The target was the bacterial FAD assembly factor SdhE, with the sequence: MNRMNMPETAPEDNISIKRKQLLFRSWHRGTREIDLLLGKFADSHVPGFGAEELALYDRFLNNSDPDIYNWLTGQEPVPPAEDTAVVQLLLAFYRQK

The starting antibody Fv, numbered sequentially along each chain, was: VH: EVQLVESGGGLVQPGGSLRLSCAASGFDIYGIFIHWVRQAPGKGLEWVASIYAIADDTYYADSVKGRFTISADTSKNTAYLQMNSLRAEDTAVYYCARLPDTKPRDGEFNVSYWGQGTLVTVSS VL: DIQMTQSPSSLSASVGDRVTITCRASQSIGTSLAWYQQKPGKAPKLLIYSASNLQSGVPSRFSGSRSGTDFTLTISSLQPEDFATYYCQQDYIVDDKVTFGQGTKVEIK

Co-folded model of the target and the binder:
């Protein structure tokens, strides 16, 4: 992508691209259940994420779908290594109910 | 021991209402889709409604949209189908079911369970 | 809306026959298709999920295959307990709906 003078907009362009990539990945996991869990959260939160939250969410999305499902539905505890600020937002999004 | 048990069927006049229940045991309905599927006498299977309670998502066949409401009480592990403005063509055996996932995955996503069905007859 | 056209609507066959039932989707559903068997007075029983995967406990004489939007259930050697009605079901909700085929009744000749 190119705009005329871009030094201040290059970091924001990378963040905007990353948000779009993570929104897509959240909705395209391959099962209806996981797509809805990650996709609805992503629609609600990813547009407001800064670089740190995007990096944490990106790393979280590398986990297997069975693990993610079991954590979000409460069938398994979230491992300490995955217990980040973004994962806490995700758990709060579903587990309050 | 996984079980789905429907109840609440019966005879009702056109324009009337019934509420069906689907009590689940052996698994938690919160994190899976629960479906209502009906079968009119001598006819095929017709999907009616679905709920995915964790995401608060509901889906309806066009033939029942606006008249039927699917809901769940996760504390009772029970799904419901509230049927209003009933018509003769709603006469059927109503099943609640867990249907297989849309894509192959290991574990629980590729299971199917059906209840025994409950008969709803809409007749004057 | 996705339409599932199942054929034939009925067939007569003898024990030992090879039986083939076809289901056509009106648009692409990938491999998101299941096959069920239903006997009178009973709930449907899952045979095949994801077009070709045999459900646990289902005899190996049952198989499923896909060519584009055409899906096939095959019974390689029909047994007496296989006389039933068979349904396909698309399990991919493109338009937020689930759709069953019309059914195929397999009867003894």
């Amino acid at each position: 992508m190119n705009r005329m003078n871009m030094p201040e907009t290059a970091p924001e362009d990378n963040i905007s691209i990353k948000r779009k990539q993570l929104l897509f990945r959240s909705w395209h996991r391959g099962t209806r259940e996981i797509d809805l869990l990650l996709g609805k959260f992503a629609d609600s939160h990813v547009p407001g994420f800064g670089a740190e939250e995007l990096a944490l969410y990106d790393r979280f999305l590398n986990n297997s779908d069975p693990d993610i499902y079991n954590w979000l539905t409460g069938q398994e505890p979230v491992p300490p290594a995955e217990d980040t600020a973004v994962v806490q937002l995700l758990l709060a999004f579903y587990r309050q109910k | 021991e996984v079980q789905l048990v429907e109840s609440g069927g019966g005879l009702v006049q056109p324009g009337g209402s019934l509420r069906l229940s689907c009590a689940a045991s052996g698994f938690d309905i919160y994190g899976i889709f629960i479906h209502w599927v009906r079968q009119a006498p001598g006819k095929g299977l017709e999907w009616v409604a679905s709920i995915y309670a964790i995401a608060d998502d509901t889906y309806y066949a066009d033939s029942v949209k606006g008249r039927f409401t699917i809901s769940a009480d996760t504390s009772k592990n029970t799904a419901y189908l509230q049927m209003n403005s009933l018509r003769a063509e709603d006469t059927a055996v109503y099943y609640c079911a867990r249907l297989p996932d849309t894509k192959p995955r290991d574990g629980e996503f590729n299971v199917s369970y059906w209840g025994q069905g409950t008969l709803v007859t809409v007749s004057s | 809306d996705i339409q599932m056209t199942q054929s034939p609507s009925s067939l007569s066959a003898s024990v030992g026959d090879r039986v083939t039932i076809t289901c056509r989707a009106s648009q692409s559903i990938g491999t998101s298709l299941a096959w069920y068997q239903q006997k009178p007075g009973k709930a449907p029983k899952l045979l095949i999920y994801s077009a070709s995967n045999l459900q646990s406990g289902v005899p190996s004489r049952f198989s499923g295959s896909r060519s584009g939007t055409d899906f096939t259930l095959t019974i390689s050697s029909l047994q007496p307990e296989d006389f039933a009605t068979y349904y396909c079901q698309q399990d991919y909700i493109v338009d937020d709906k689930v759709t069953f085929g019309q059914g195929t009744k397999v009867e003894i000749k």

All structures and binding outcomes described here were computed predictions, not measurements.

The first round introduced heavy-chain I54→L/D57→I/E108→Q. I54 had rested against target L37, T73 and Y94, D57 had formed a salt bridge with target K40, and E108 had no stable contact. For this variant, predicted affinity held roughly steady, so the starting design remained the parent sequence. L54 lost target T73, while I57 lay against target L36 and K40, possibly compensating for the salt bridge with nonpolar packing.

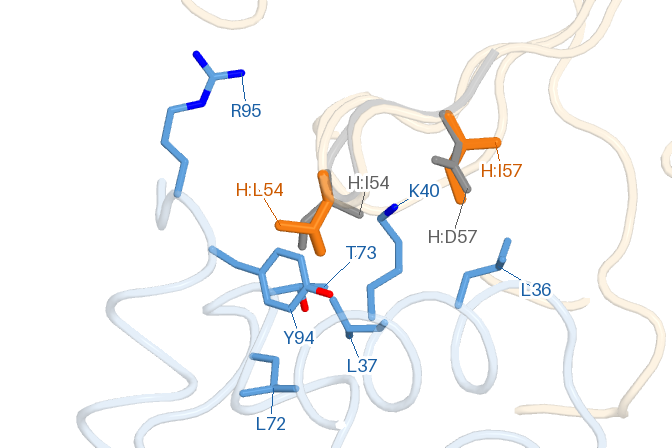
Heavy-chain I54→L/D57→I near target L37, K40 and Y94, with old side chains gray, new ones orange and target residues blue. Dashes in these pictures mark polar contacts in a single prediction; the description keeps to bonds found in a majority of the models.

The second round tested heavy-chain F33→N/D57→Y/K103→H. F33 had covered target R32, E33 and L36, D57 had paired with target K40, and K103 had touched target G30. Once these substitutions were introduced, the Fv became a weaker predicted binder. It could not be placed reliably, although losing the F33 ring was one plausible cause.

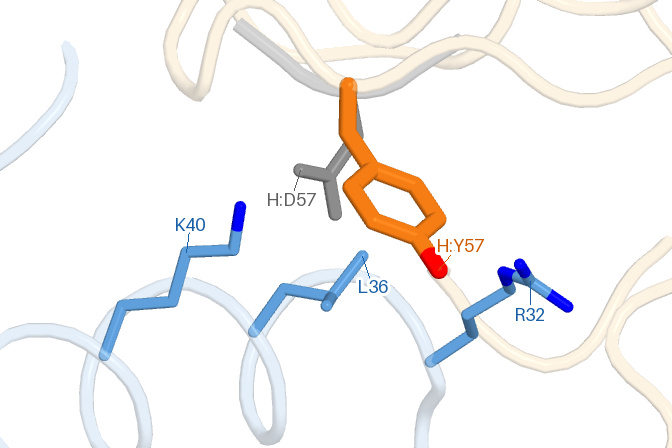
Heavy-chain D57→Y, overlaid on the parent pose, near target R32, L36 and K40.

The third round made heavy-chain Y30→E/Y52→K/A55→Q. The original residues had hydrogen-bonded to target Y94, E33 and K40, respectively, and Y52 had also contacted target L36 and L37. In the prediction, the variant seemed to bind less strongly than the parent sequence. No dependable structure emerged, but a charged lysine may have suited the two leucines poorly.

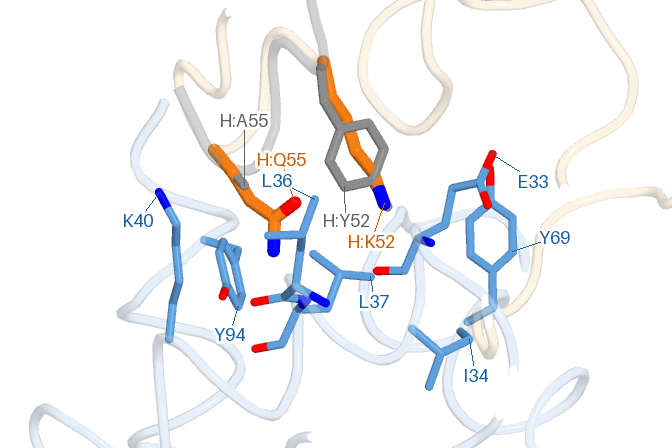
Heavy-chain Y52→K/A55→Q, overlaid on the parent pose, near target E33, L36, L37 and K40.

In the fourth round, heavy-chain D101→S replaced an aspartate that lay against target T31, close to the like charge of target E33. Carrying it, the Fv was predicted to be a stronger binder, and it became the parent sequence. S101 hydrogen-bonded to target E33, suggesting that a repulsion had given way to a favorable polar contact. Heavy-chain K103 also gained a backbone hydrogen bond to target T31.

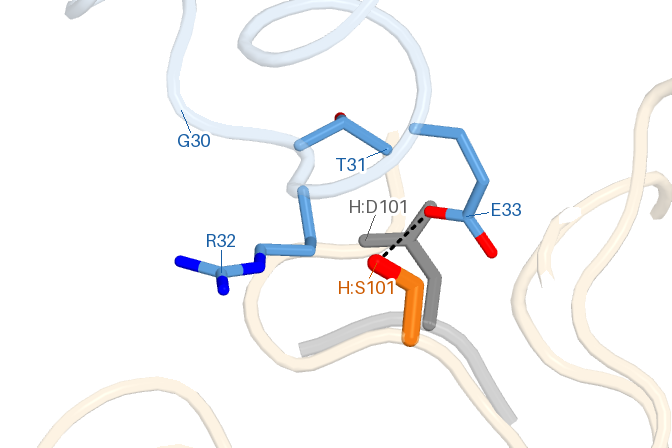
Heavy-chain D101→S beside target T31 and E33.

The fifth round combined heavy-chain I54→E with light-chain I93→D. The former isoleucine had contacted target L37, T73 and Y94, while the latter had grazed target R32. Relative to the parent sequence, the pair greatly weakened the predicted association. The pose was uncertain, but burying a carboxylate in the largely nonpolar patch around target L37 would probably have been costly.

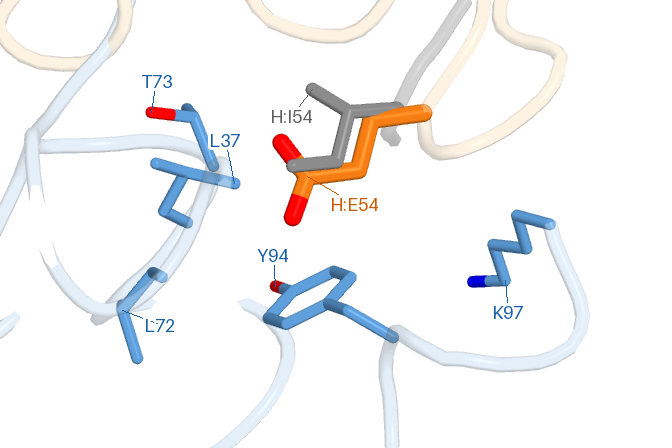
Heavy-chain I54→E, overlaid on the parent pose, near target L37, T73 and Y94.

The sixth round introduced heavy-chain I32→D/Y52→S/K103→D. I32 had brushed target Y69, Y52 had engaged target E33, L36 and L37, and K103 had met target G30 and T31. Computed affinity declined sharply. Without a trustworthy pose, the lost ring and the added negative charge remained only candidate explanations.

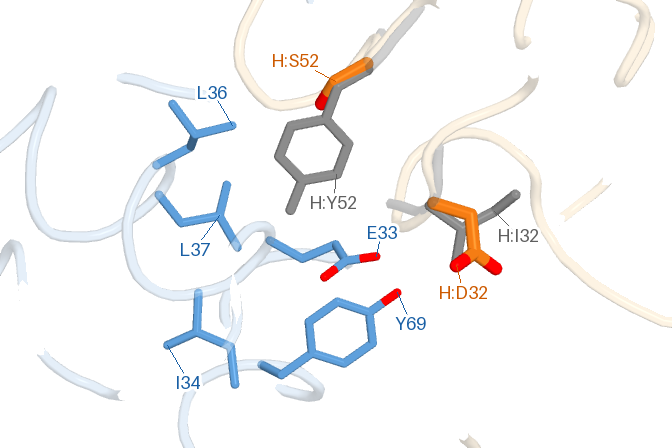
Heavy-chain I32→D/Y52→S, overlaid on the parent pose, near target E33, L36 and Y69.

The seventh round tested heavy-chain K103→P alone, replacing the lysine that touched target G30 and hydrogen-bonded through its backbone to target T31. With proline in place, the modelled Fv became neither appreciably tighter nor weaker, and the substitution was not retained. P103 kept the packing but lost the hydrogen bond, implying that neither this bond nor the positive charge was essential.

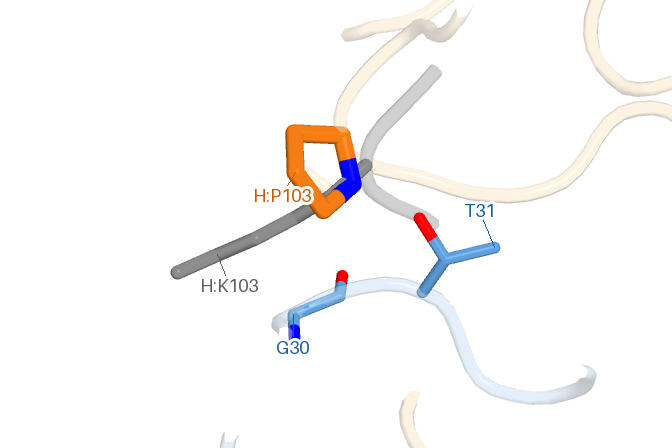
Heavy-chain K103→P beside target G30 and T31.

In the eighth round, heavy-chain G31→Q altered a glycine whose backbone hydrogen-bonded to target Y69. The variant appeared, by prediction, to bind far less strongly than the parent sequence. Its contacts could not be assigned with confidence, though a long polar side chain may have fitted this site badly.

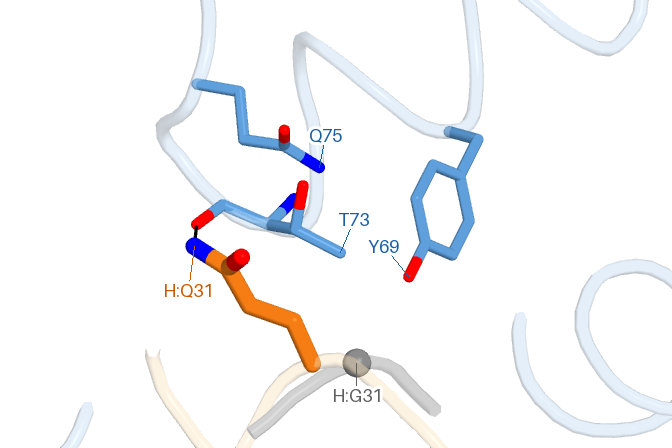
Heavy-chain G31→Q near target Y69, T73 and Q75.

The ninth round joined heavy-chain G31→I/A55→V to light-chain I93→Y. The G31 and A55 backbones had bonded to target Y69 and K40, respectively, and I93 had only skimmed target R32. Carrying all three, the Fv was expected to be a far stronger binder, and it became the parent sequence. I31 kept the backbone bond and nestled against target Y69, T73 and Q75, V55 contacted target L36, L37, K40 and Y94, and Y93 lay against target R32. Added packing apparently outweighed hydrogen bonds lost elsewhere, although no substitution could be credited individually. Since isoleucine fitted at heavy-chain position 31, glutamine's difficulty was more likely polarity or shape than bulk alone.

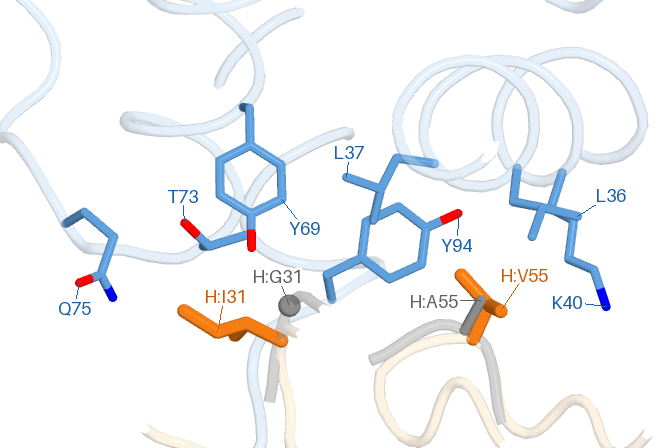
Heavy-chain G31→I/A55→V among target L37, K40, Y69, T73 and Y94.

The tenth round combined heavy-chain Y52→H/P104→Y with light-chain D96→E. Y52 had contacted target E33 and L36, P104 had met target P66, and D96 had lightly touched target R32. Relative to the parent sequence, these substitutions markedly weakened the computed association. No reliable structure explained the loss, though every variant replacing Y52, always alongside other substitutions, had fared worse.

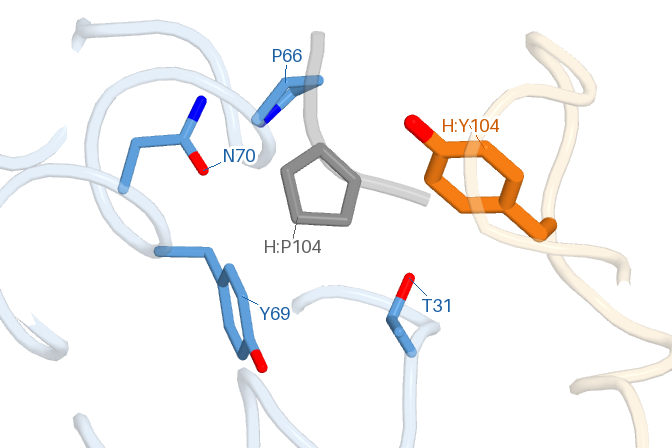
Heavy-chain P104→Y, overlaid on the parent pose, near target P66, Y69 and N70.

The eleventh round paired heavy-chain K103→P with light-chain S32→Y, at positions that then had no stable target contact. Predicted affinity improved, and both were carried forward. P103 settled against target I34, D65, P66 and Y69, while Y32 covered target G30, T31 and D35, hydrogen-bonding to D35 and the G30 backbone. Proline's earlier neutrality pointed toward the tyrosine, but the background and the proline's contacts had changed, so either could have contributed.

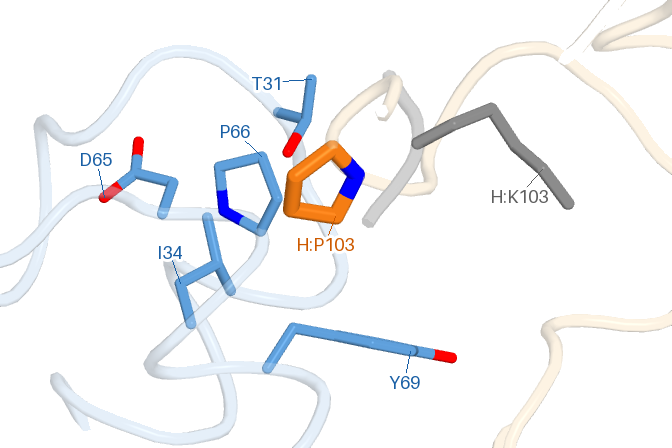
Heavy-chain K103→P beside target I34, D65, P66 and Y69.

In the twelfth round, heavy-chain D106→Y replaced a residue without a persistent target partner. Once it was introduced, the Fv became a weaker predicted binder. Y106 likewise found no partner, but heavy-chain S101 and T102 lost hydrogen bonds to target R32 and E33, respectively, suggesting an indirect disturbance of their loop.

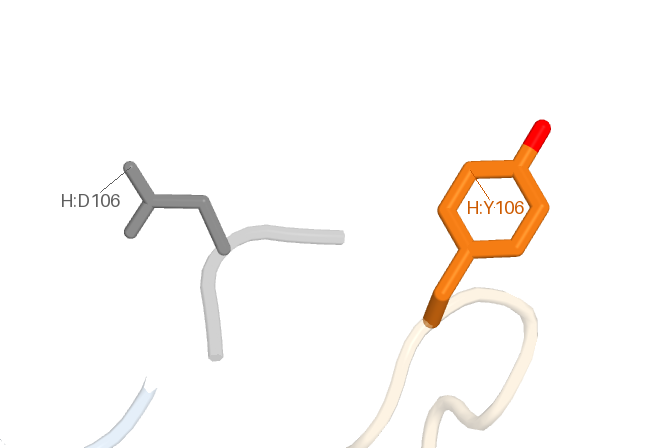
Heavy-chain D106→Y, with the parent overlaid on the new pose and no target residue close enough to draw.

The thirteenth round combined heavy-chain I32→F/D106→Y with light-chain Y92→L. I32 had grazed target E33 and Y69, D106 had no lasting contact, and Y92 had packed against and hydrogen-bonded to target H28. The modelled variant seemed to bind less strongly than the parent sequence. The pose shifted, with Y106 reaching target P66 and L92 only brushing target R32. Losing the hold on target H28 may have contributed, although D106→Y had already been unfavorable alone.

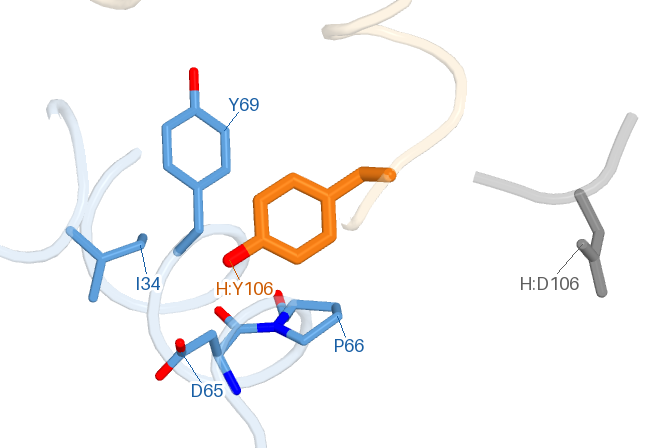
Heavy-chain D106→Y near target D65, P66 and Y69, with the parent overlaid on the new pose.

The fourteenth round tested heavy-chain R105→T. The arginine had lain against target P66, hydrogen-bonded to its backbone and formed a salt bridge with target D67. Carrying threonine, the Fv was predicted to be a weaker binder than the parent sequence. T105 scarcely reached target P66 and N70, and presumably lacked the length and charge to replace those interactions.

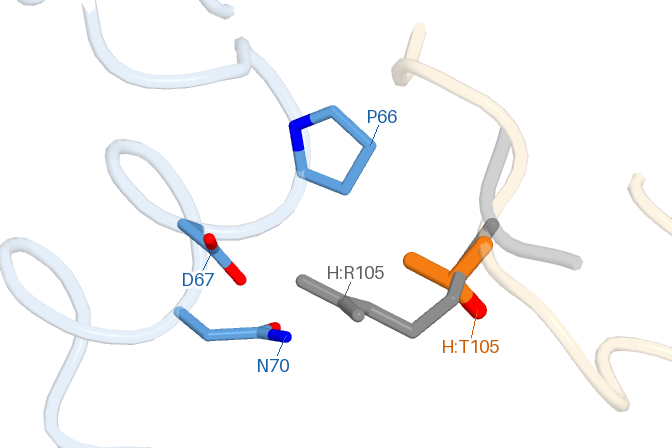
Heavy-chain R105→T beside target P66, D67 and N70.

The fifteenth round paired heavy-chain D57→W with light-chain Y93→W. D57 had formed its salt bridge with target K40, and Y93 by then rested on target W27. Relative to the parent sequence, the pair greatly weakened the predicted association. W57 contacted target L36 and K40, and W93 engaged target W27 and D35, but heavy-chain S101 lost its backbone bond to target R32. Because losing the salt bridge had been tolerated in the first round, disruption by the bulky rings seemed a likelier cause.

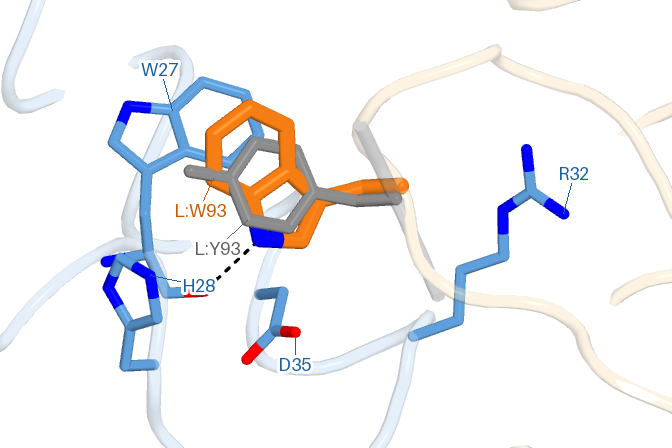
Light-chain Y93→W near target W27, H28, R32 and D35.

The sixteenth round combined heavy-chain F33→L/P103→S with light-chain V98→T. F33 had covered target R32, E33 and L36, P103 had occupied the patch around target P66, and V98 had grazed target R32. For this variant, computed affinity declined steeply. L33 no longer reached target L36, S103 made no stable contact, and heavy-chain S101 lost backbone bonds to target T31, R32 and E33. Reduced packing and a more flexible loop may both have contributed.

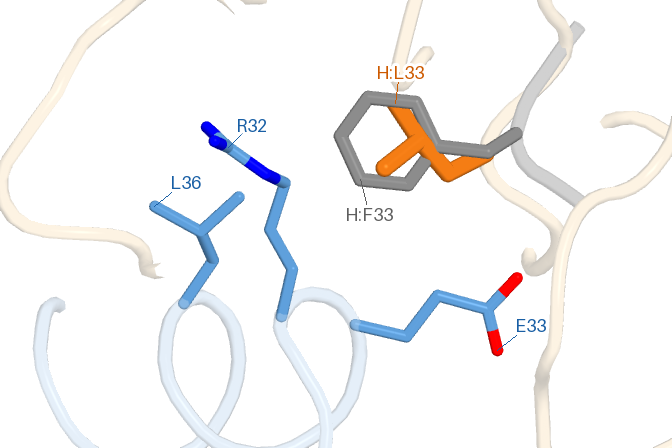
Heavy-chain F33→L beside target R32, E33 and L36.

The seventeenth round paired heavy-chain F33→Y with light-chain Y93→R. F33 had contacted target R32, E33 and L36, and Y93 had contacted target W27. With both introduced, the Fv became a far weaker predicted binder. Y33 hydrogen-bonded to target R32 and R93 formed a salt bridge with target E33, but their predecessors' contacts with target L36 and W27 disappeared, and heavy-chain Y52 left target L36 and L37. The new polar interactions apparently did not repay the lost packing.

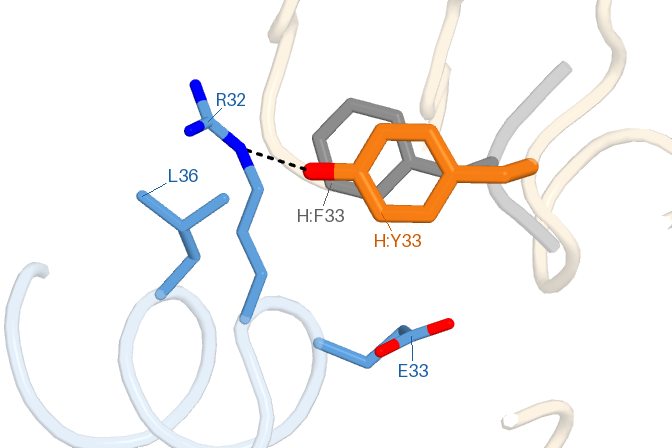
Heavy-chain F33→Y beside target R32, E33 and L36.

The best design came from the eleventh round and was predicted to bind far more strongly than the start. It carried heavy-chain G31→I/A55→V/D101→S/K103→P and light-chain S32→Y/I93→Y, giving the sequence: VH: EVQLVESGGGLVQPGGSLRLSCAASGFDIYIIFIHWVRQAPGKGLEWVASIYAIVDDTYYADSVKGRFTISADTSKNTAYLQMNSLRAEDTAVYYCARLPSTPPRDGEFNVSYWGQGTLVTVSS VL: DIQMTQSPSSLSASVGDRVTITCRASQSIGTYLAWYQQKPGKAPKLLIYSASNLQSGVPSRFSGSRSGTDFTLTISSLQPEDFATYYCQQDYYVDDKVTFGQGTKVEIK

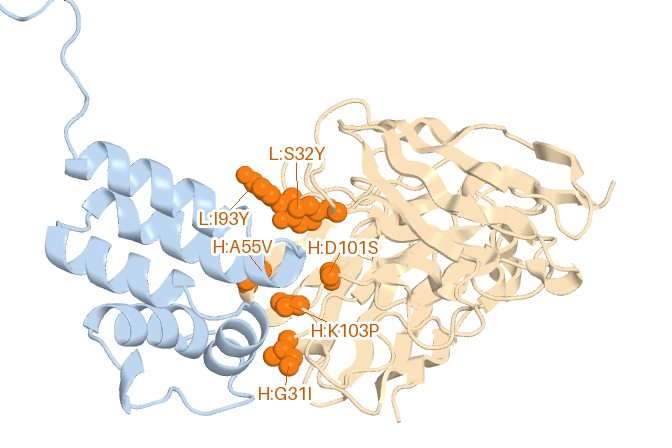
The final complex, with the target pale blue, the binder pale orange and side chains differing from the start as orange spheres.

Overall, the predictions favored a small, neutral hydrogen-bonding residue at heavy-chain 101 beside target E33, and a long, positive one at heavy-chain 105 beside target D67, each supported by a single substitution. Mostly on the evidence of combined substitutions, they also favored heavy-chain aromatics F33 and Y52 over target E33 and L36, aliphatic residues at heavy-chain 31, 54 and 55 around target T73 and Y94, and proline at heavy-chain 103. Light-chain tyrosines at 32, 92 and 93 extended the interface to target D35, H28 and W27, respectively. The predictions disfavored an acid beside target E33, glutamine at heavy-chain 31 and tyrosine at heavy-chain 106, as well as combinations that put charges on nonpolar patches, introduced bulky tryptophans or traded aromatic packing for polar contacts.